Researcher: The target is an acyl carrier protein from Actinomycetes, possibly a single domain, and the binder is a 64-residue minibinder.

Target: MPPSEAVEPAPAAQANNEGDDVVDRPTARAIRSDLQSDLARVLYCDETDLSDDATFVELGLDSILGLEFLASINARYGIRENIDAVYEHPTLAQLTQYLAQRVSAQAGDR

Starting design: PKELLESEEFREATLEMAAEDPEEAKKFIKEISKAVHEEGSEEAIELFLGMKKAVDDAIDAINN

Backbone model:
Amino acid sequence: MPPSEAVEPAPAAQANNEGDDVVDRPTARAIRSDLQSDLARVLYCDETDLSDDATFVELGLDSILGLEFLASINARYGIRENIDAVYEHPTLAQLTQYLAQRVSAQAGDR
Amino acid sequence: PKELLESEEFREATLEMAAEDPEEAKKFIKEISKAVHEEGSEEAIELFLGMKKAVDDAIDAINN
């Protein structure tokens, strides 16, 4: 039984979609936890008050505190996102997904 | 709010509040943030973020 087939071709159709989720699951989970902790610190609120689907504005984040939140993210992951990342992905769920992709791309490079 | 954030007396009082009653200091910081958001210049924003960091560091020092 040559193992060469198991190494390469099978990923085609379905695994590509599911593979992205599976490979990123531990990273996304860690990022979500990090963001929740950082945002709670920035806003001085309880982590349990931070719904995945509420917008940051609904949670009480203003443009000034948003700068602090962004700085925490950039420092933690060694990246240089601008504030547009927060506006374009205005919930914890959306920002987590974006950063998981962003961080995975950077890790693949090095 | 810039003139207030430049006041050494104000900064010292705020840091003292952080040491004595961290929850009150957090509420106070949030109120200052709103004032800076409404009328803050770029300089006021910088002063505010510096003060918030100092307050957060002071609170962390108590916990550790």
């Amino acid at each position: 039984m040559p193992p060469s087939e198991a190494v390469e071709p099978a990923p085609a159709a379905q695994a590509n979609n599911e593979g992205d989720d599976v490979v990123d699951r531990p990273t996304a989970r860690a990022i979500r936890s990090d963001l929740q902790s950082d945002l709670a610190r920035v806003l001085y609120c309880d982590e349990t008050d931070l719904s995945d689907d509420a917008t940051f504005v609904e949670l009480g984040l203003d443009s000034i505190l948003g700068l602090e939140f962004l700085a925490s993210i950039n420092a933690r992951y060694g990246i240089r996102e601008n504030i547009d990342a927060v506006y374009e992905h205005p919930t914890l769920a959306q920002l987590t997904q974006y950063l998981a992709q962003r961080v995975s791309a950077q890790a693949g490079d090095r | 709010p810039k003139e207030l954030l430049e006041s050494e007396e104000f900064r010292e009082a705020t840091l003292e509040m952080a040491a004595e009653d961290p929850e009150e200091a957090k509420k106070f910081i949030k109120e200052i943030s709103k004032a800076v958001h409404e009328e803050g210049s770029e300089e006021a924003i910088e002063l505010f973020l510096g003060m918030k960091k100092a307050v957060d560091d002071a609170i962390d020092a108590i916990n550790n």

How does this design sit?

Modeller: All the structures and effects here are computed predictions, and real binding may differ. From the binder's third helix, Lys26, Ile29 and Lys30 lie against Tyr44 in a target loop. Val36 touches target Ile64, while Ser33 and His37 hydrogen-bond to target Asp62 and Ser63 respectively.

From the fourth helix, Ile45, Phe48 and Leu49 gather around target Ile64, with Phe48 also reaching Leu65. Binder Lys52 lies along target Val42, Tyr44 and Leu65 and forms a salt bridge with Glu68. Binder Asp56 rests against Tyr44 and hydrogen-bonds to it, close to the like-charged Glu68.

Researcher: Is the candidate with binder substitutions Thr14Phe and Lys52Leu predicted to bind worse than the start?

Modeller: Yes, far worse, and the model cannot place it reliably. Thr14 has no steady target contact, whereas leucine at 52 cannot form lysine's salt bridge with target Glu68. That is the likelier cause, though the pair doesn't isolate it.

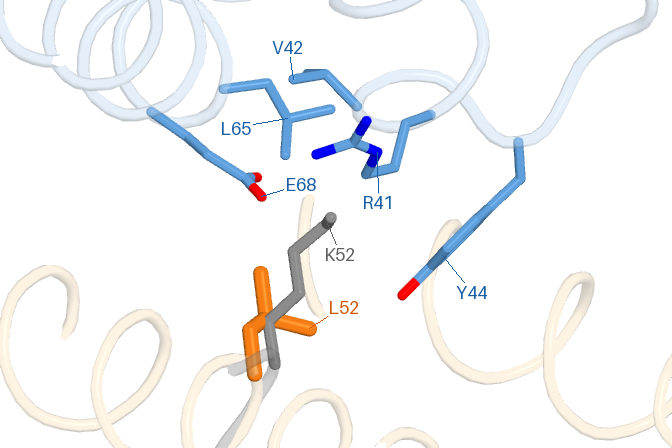
Lys52Leu, overlaid on the earlier pose, with the old side chain gray, the new one orange, and target residues including Tyr44 and Glu68 blue. The close-ups each come from a single predicted structure, whose polar contacts are dashed; only those that persist from model to model count as bonds in the text.

Researcher: Does Ser33Phe leave binding intact?

Modeller: Yes, predicted binding is essentially untouched, and the start remains the running best. The ring gives up serine's hydrogen bond to target Asp62 and leans on Asp62, Ile64 and Leu65. Binder His37 loses its bond to Ser63, and Phe48 loses Ile64, so gains and losses may cancel.

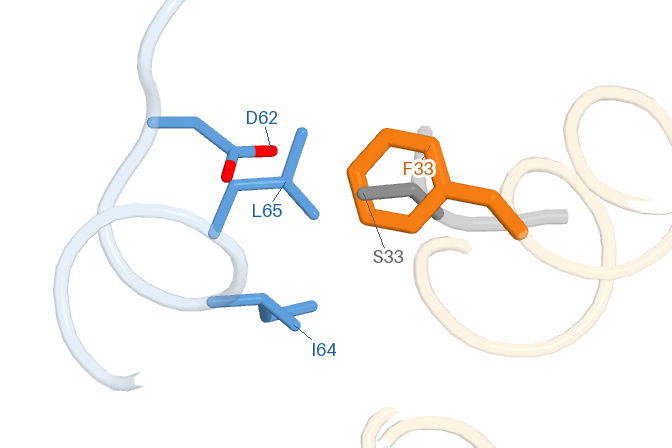
Ser33Phe beside target Asp62, Ile64 and Leu65.

Researcher: Explain how Val36Leu with Phe48Tyr changes binding.

Modeller: The pair erodes predicted binding. Leucine only grazes target Ile64, which valine sits against, and tyrosine keeps Ile64 but loses Leu65. A longer side chain and an added hydroxyl may fit this nonpolar patch poorly, but their effects can't be separated.

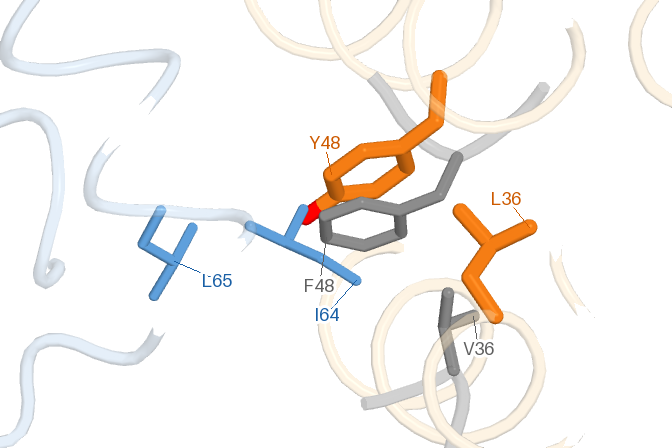
Val36Leu and Phe48Tyr near target Ile64 and Leu65.

Researcher: Is it true that His37Ala would leave binding unaffected?

Modeller: No, binding is expected to rise, and this becomes the running best. The hydrogen bond to target Ser63 goes, but alanine settles against Ile64, and binder Ser33 now reaches Leu65. The smaller side chain may let the helix nestle closer.

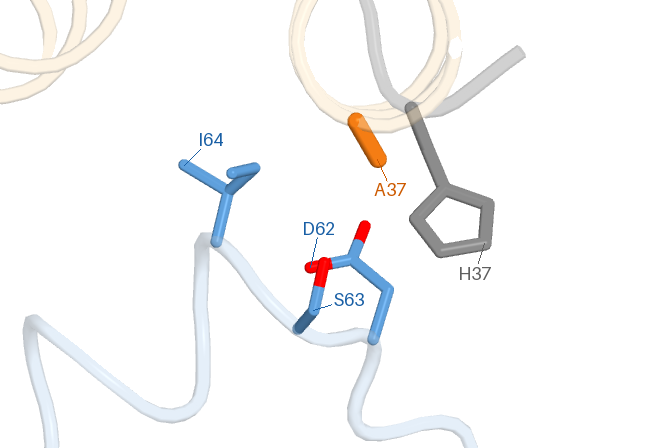
His37Ala with target Asp62, Ser63 and Ile64.

Researcher: Say whether Lys26Arg raises binding.

Modeller: It doesn't; predicted binding falls. Arginine keeps the positive charge and lies against target Tyr44 as lysine does. Binder Ser33 loses Leu65, hinting at a small shift, but the contacts offer no clear explanation.

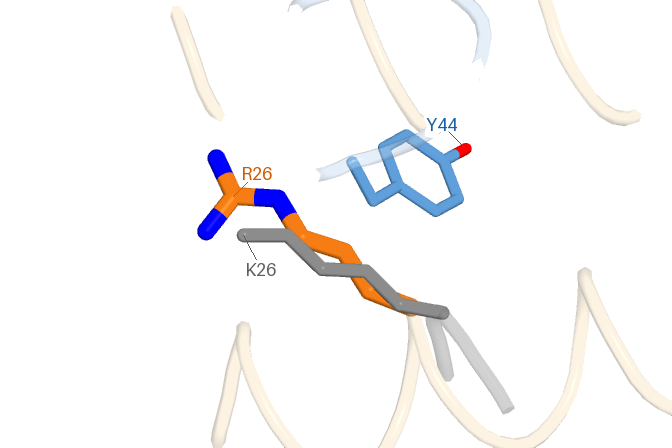
Lys26Arg next to target Tyr44.

Researcher: Is the candidate with Ala37Gly and Asp56Glu worse than the running best?

Modeller: Yes, it is predicted to bind far worse. Glycine lacks the methyl that meets target Ile64, and only brushes it and Ser63. Glutamate still hydrogen-bonds to Tyr44 near Glu68, but no longer rests against the tyrosine. Either loss could matter, and glycine also tends to loosen helices.

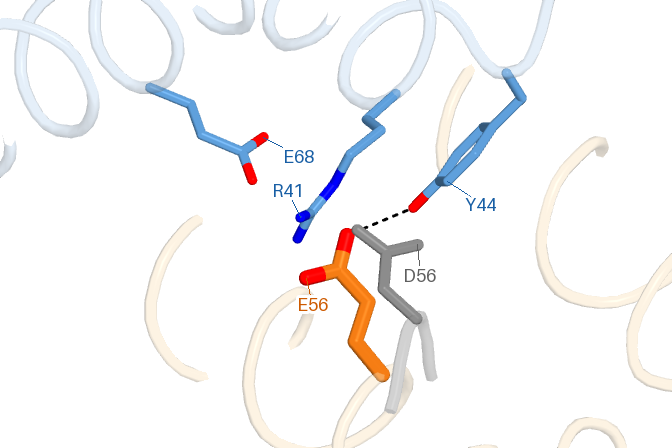
Asp56Glu among target Arg41, Tyr44 and Glu68.

Researcher: Does Asp56Gln leave binding intact?

Modeller: No, it severely impairs modelled binding. Glutamine removes the like charge near target Glu68, but leaves Tyr44 for Arg41. Binder Asp60 gains a salt bridge with Arg41 and Leu49 gains contact with Ile64, without making up the loss. I infer that aspartate's short reach suits Tyr44.

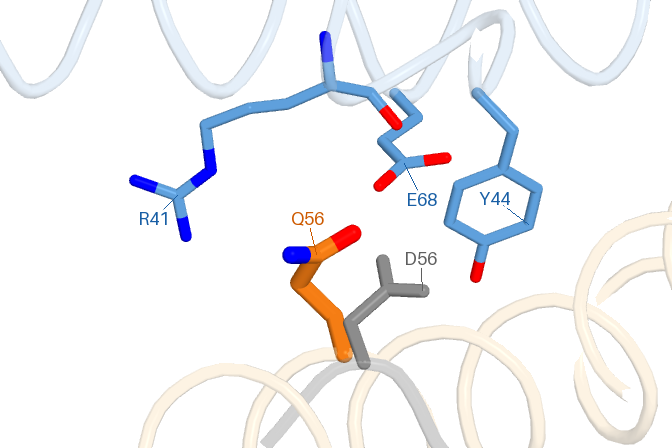
Asp56Gln with target Arg41, Tyr44 and Glu68.

Researcher: Briefly, what do Phe28Met and Ser33His do to binding?

Modeller: They boost predicted binding, and both join His37Ala in the running best. Neither residue at 28 has a steady target contact. Histidine keeps serine's hydrogen bond to target Asp62 and its contact with Leu65, and adds Ile64. Binder Leu49 gains Ile64 and Leu67, while Val36 and Ala37 ease off Ile64. A ring that also hydrogen-bonds plausibly suits this spot, though Met28 may contribute.

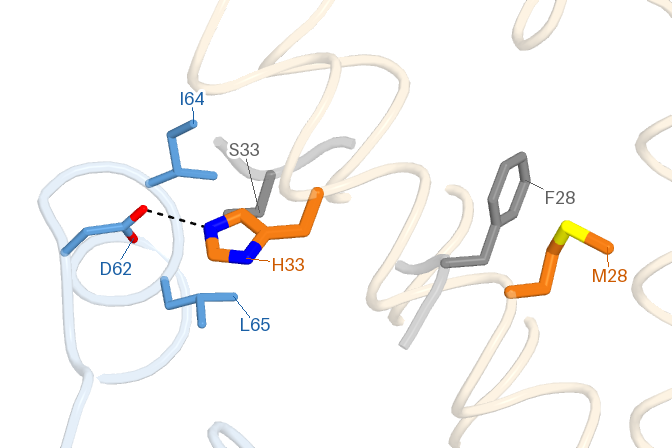
Phe28Met and Ser33His, with target Asp62, Ile64 and Leu65.

Researcher: Would Lys52Glu leave binding unaffected?

Modeller: No, predicted binding drops steeply, with no trustworthy placement. Lysine here hydrogen-bonds to the backbone of target Val42, lies along Tyr44 and Leu65, and pairs with Glu68. Glutamate cannot donate that bond and would probably repel Glu68.

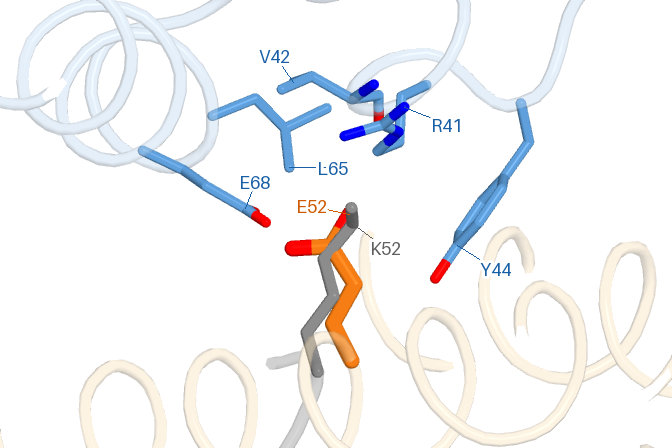
Lys52Glu with target Arg41, Val42, Tyr44, Leu65 and Glu68.

Researcher: Say whether Leu49Gly with Val55Ala raises binding.

Modeller: It doesn't; the prediction is far lower. Leu49 covers target Ile64 and Leu67, and Val55 skims Tyr44, but neither replacement keeps a steady contact. Lost nonpolar surface is a likely reason, perhaps with a less stable helix.

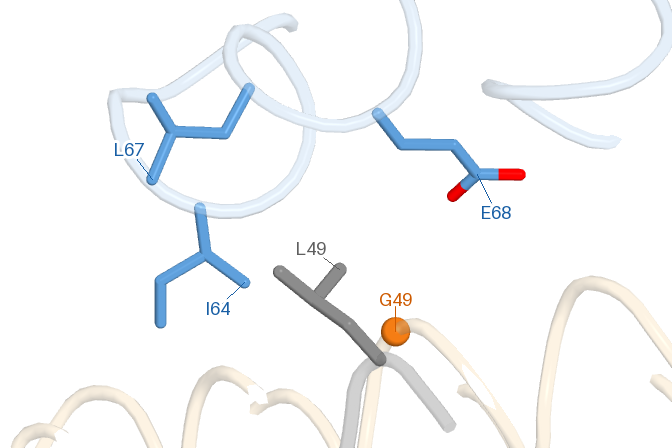
Leu49Gly near target Ile64, Leu67 and Glu68.

Researcher: Is the candidate with Asp57Val and Ile62Val worse than the running best?

Modeller: No, it is predicted to bind better, and both substitutions are carried forward. Binder Asp57 gives up a salt bridge with target Arg41, which now lies near the like-charged binder Lys52. Neither new valine steadily touches the target, nor does the isoleucine it replaces at 62. The contacts don't explain the gain.

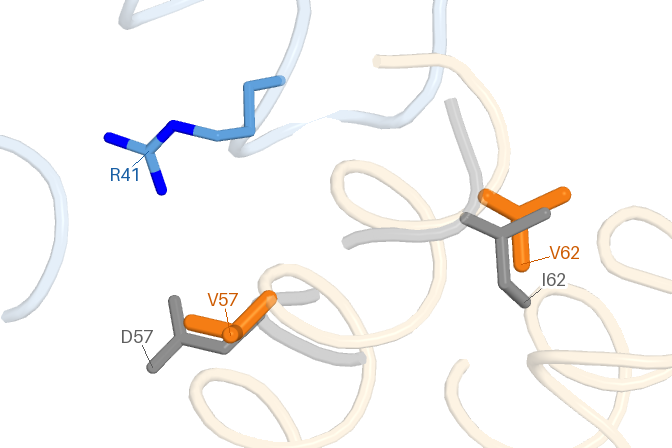
Asp57Val and Ile62Val, with target Arg41.

Researcher: Do Val55Ser and Asp56Ala leave binding intact?

Modeller: No, they badly impair predicted binding. Both positions lose target Tyr44, including aspartate's hydrogen bond. Binder Phe48 also loses Leu65, and Lys52 loses a hydrogen bond to the Arg41 backbone. This fits Asp56 steadying the region, though Ser55 may share the blame.

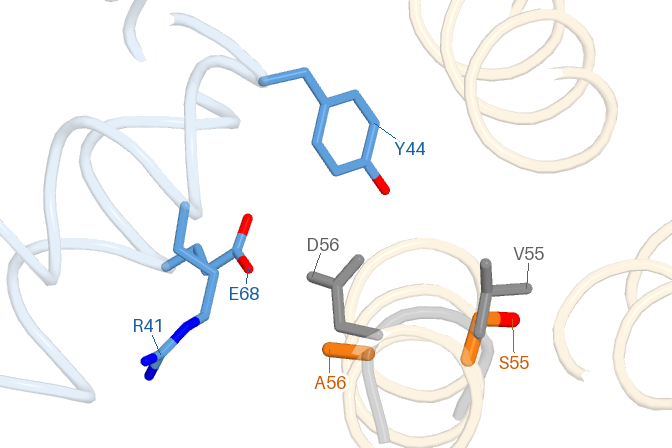
Val55Ser and Asp56Ala near target Arg41, Tyr44 and Glu68.

Researcher: Explain how His33Phe with Asp56Glu changes binding.

Modeller: They erode it sharply in the prediction, and the binder's position becomes uncertain. Phenylalanine cannot make histidine's hydrogen bond to target Asp62, and glutamate lengthens the side chain that meets Tyr44. Phenylalanine is tolerated in the starting design, which casts suspicion on glutamate without settling the matter.

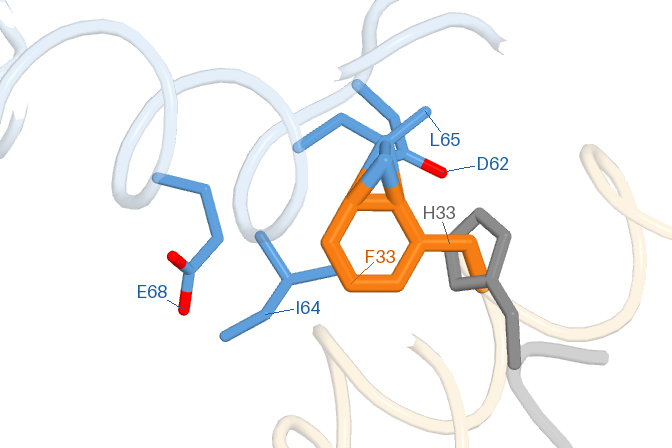
His33Phe with target Asp62, Ile64, Leu65 and Glu68.

Researcher: Is it true that Leu49Phe with Lys52Ile would leave binding unaffected?

Modeller: No, expected binding falls a long way, and no dependable arrangement emerges. Phenylalanine adds bulk where leucine meets target Ile64 and Leu67. Isoleucine can supply neither lysine's salt bridge to Glu68 nor its hydrogen bonds to the Arg41 and Val42 backbone. That fits the other results at 52, but Phe49 could also hurt.

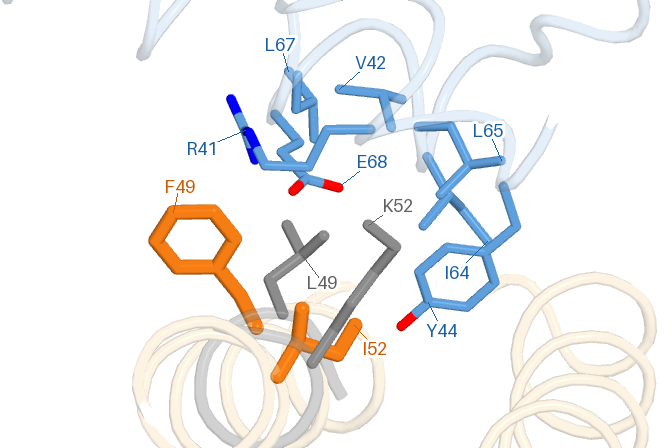
Leu49Phe and Lys52Ile, overlaid on the earlier pose, with target residues including Val42, Ile64, Leu67 and Glu68.

Researcher: Say whether Ala37Pro with Leu49Phe raises binding.

Modeller: It doesn't; it lowers predicted binding greatly. Phenylalanine keeps leucine's contacts with target Ile64 and Leu67. Alanine lightly touches Asp62 and Ile64, and proline only Ile64. Such small changes explain little, though proline may distort the third helix or the larger ring may fit badly.

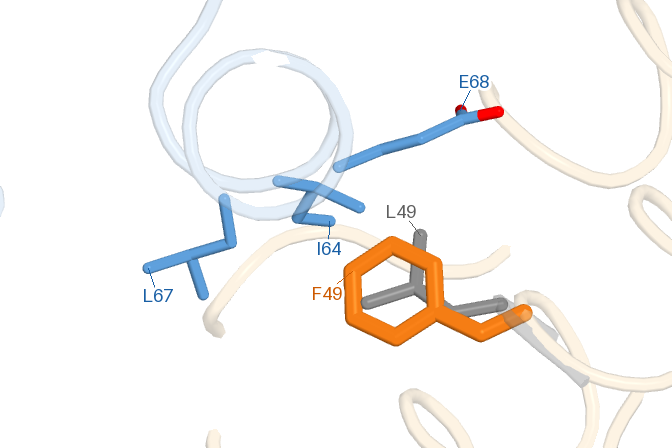
Leu49Phe beside target Ile64, Leu67 and Glu68.

Researcher: Is the candidate with Lys26Glu and Lys30Trp worse than the running best?

Modeller: Yes, far worse by prediction, with no convincing fit to the target. Both lysines lie against target Tyr44. Reversing one charge and swapping the other flexible chain for a bulky ring may disrupt that cradle, but neither effect is isolated.

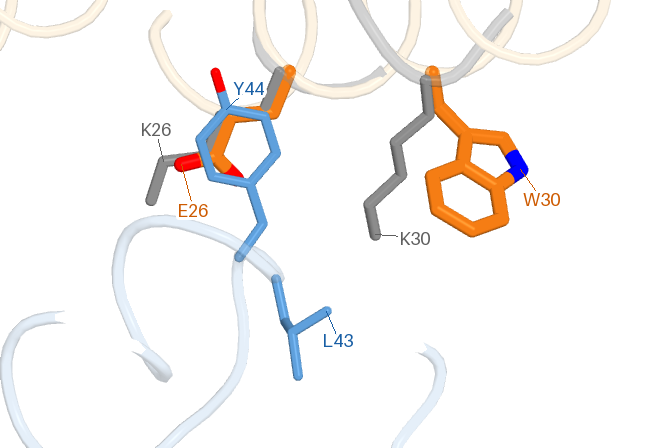
Lys26Glu and Lys30Trp, overlaid on the earlier pose, near target Leu43 and Tyr44.

Researcher: Which design is best overall?

Modeller: The one carrying Phe28Met, Ser33His, His37Ala, Asp57Val and Ile62Val. It is predicted to bind far better than the start, with a confidently modelled interface.

Final design: PKELLESEEFREATLEMAAEDPEEAKKMIKEIHKAVAEEGSEEAIELFLGMKKAVDVAIDAVNN

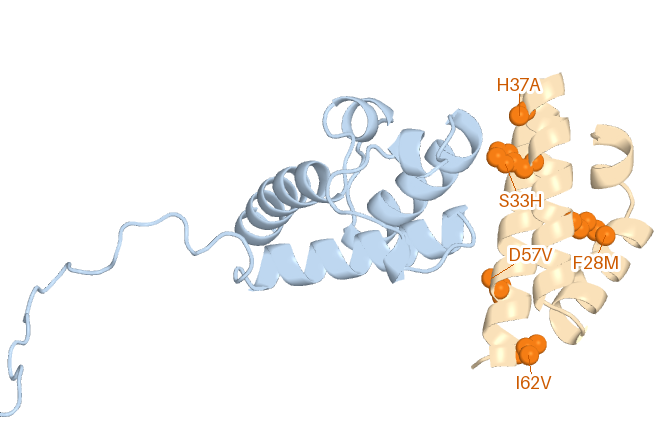
The final complex, with the target pale blue, the binder pale orange and side chains that differ from the start as orange spheres.

Researcher: What does this target want from a binder?

Modeller: The predictions favor covering two neighboring sites. Around target Tyr44, they favor binder Lys26, Ile29 and Lys30, with a short, hydrogen-bonding aspartate at 56. Lysine at 52 reaches both the target backbone and Glu68, and every candidate replacing it or Asp56 fares far worse.

Over target Ile64, Leu65 and Leu67, they favor nonpolar Ile45, Phe48 and Leu49 on the binder. A small alanine suits 37, and histidine at 33 appears to combine nonpolar contact with a hydrogen bond to target Asp62.

They argue against a negative charge at 52, glutamine at 56 and arginine at 26. On the weaker evidence of paired substitutions, they also discourage glycine or proline in the contacting helices, and resizing the side chains around target Ile64 at 36, 48 and 49. Not every polar contact needs keeping, since predicted binding improves in candidates that give up the hydrogen bond to target Ser63 or the Asp57 salt bridge with target Arg41.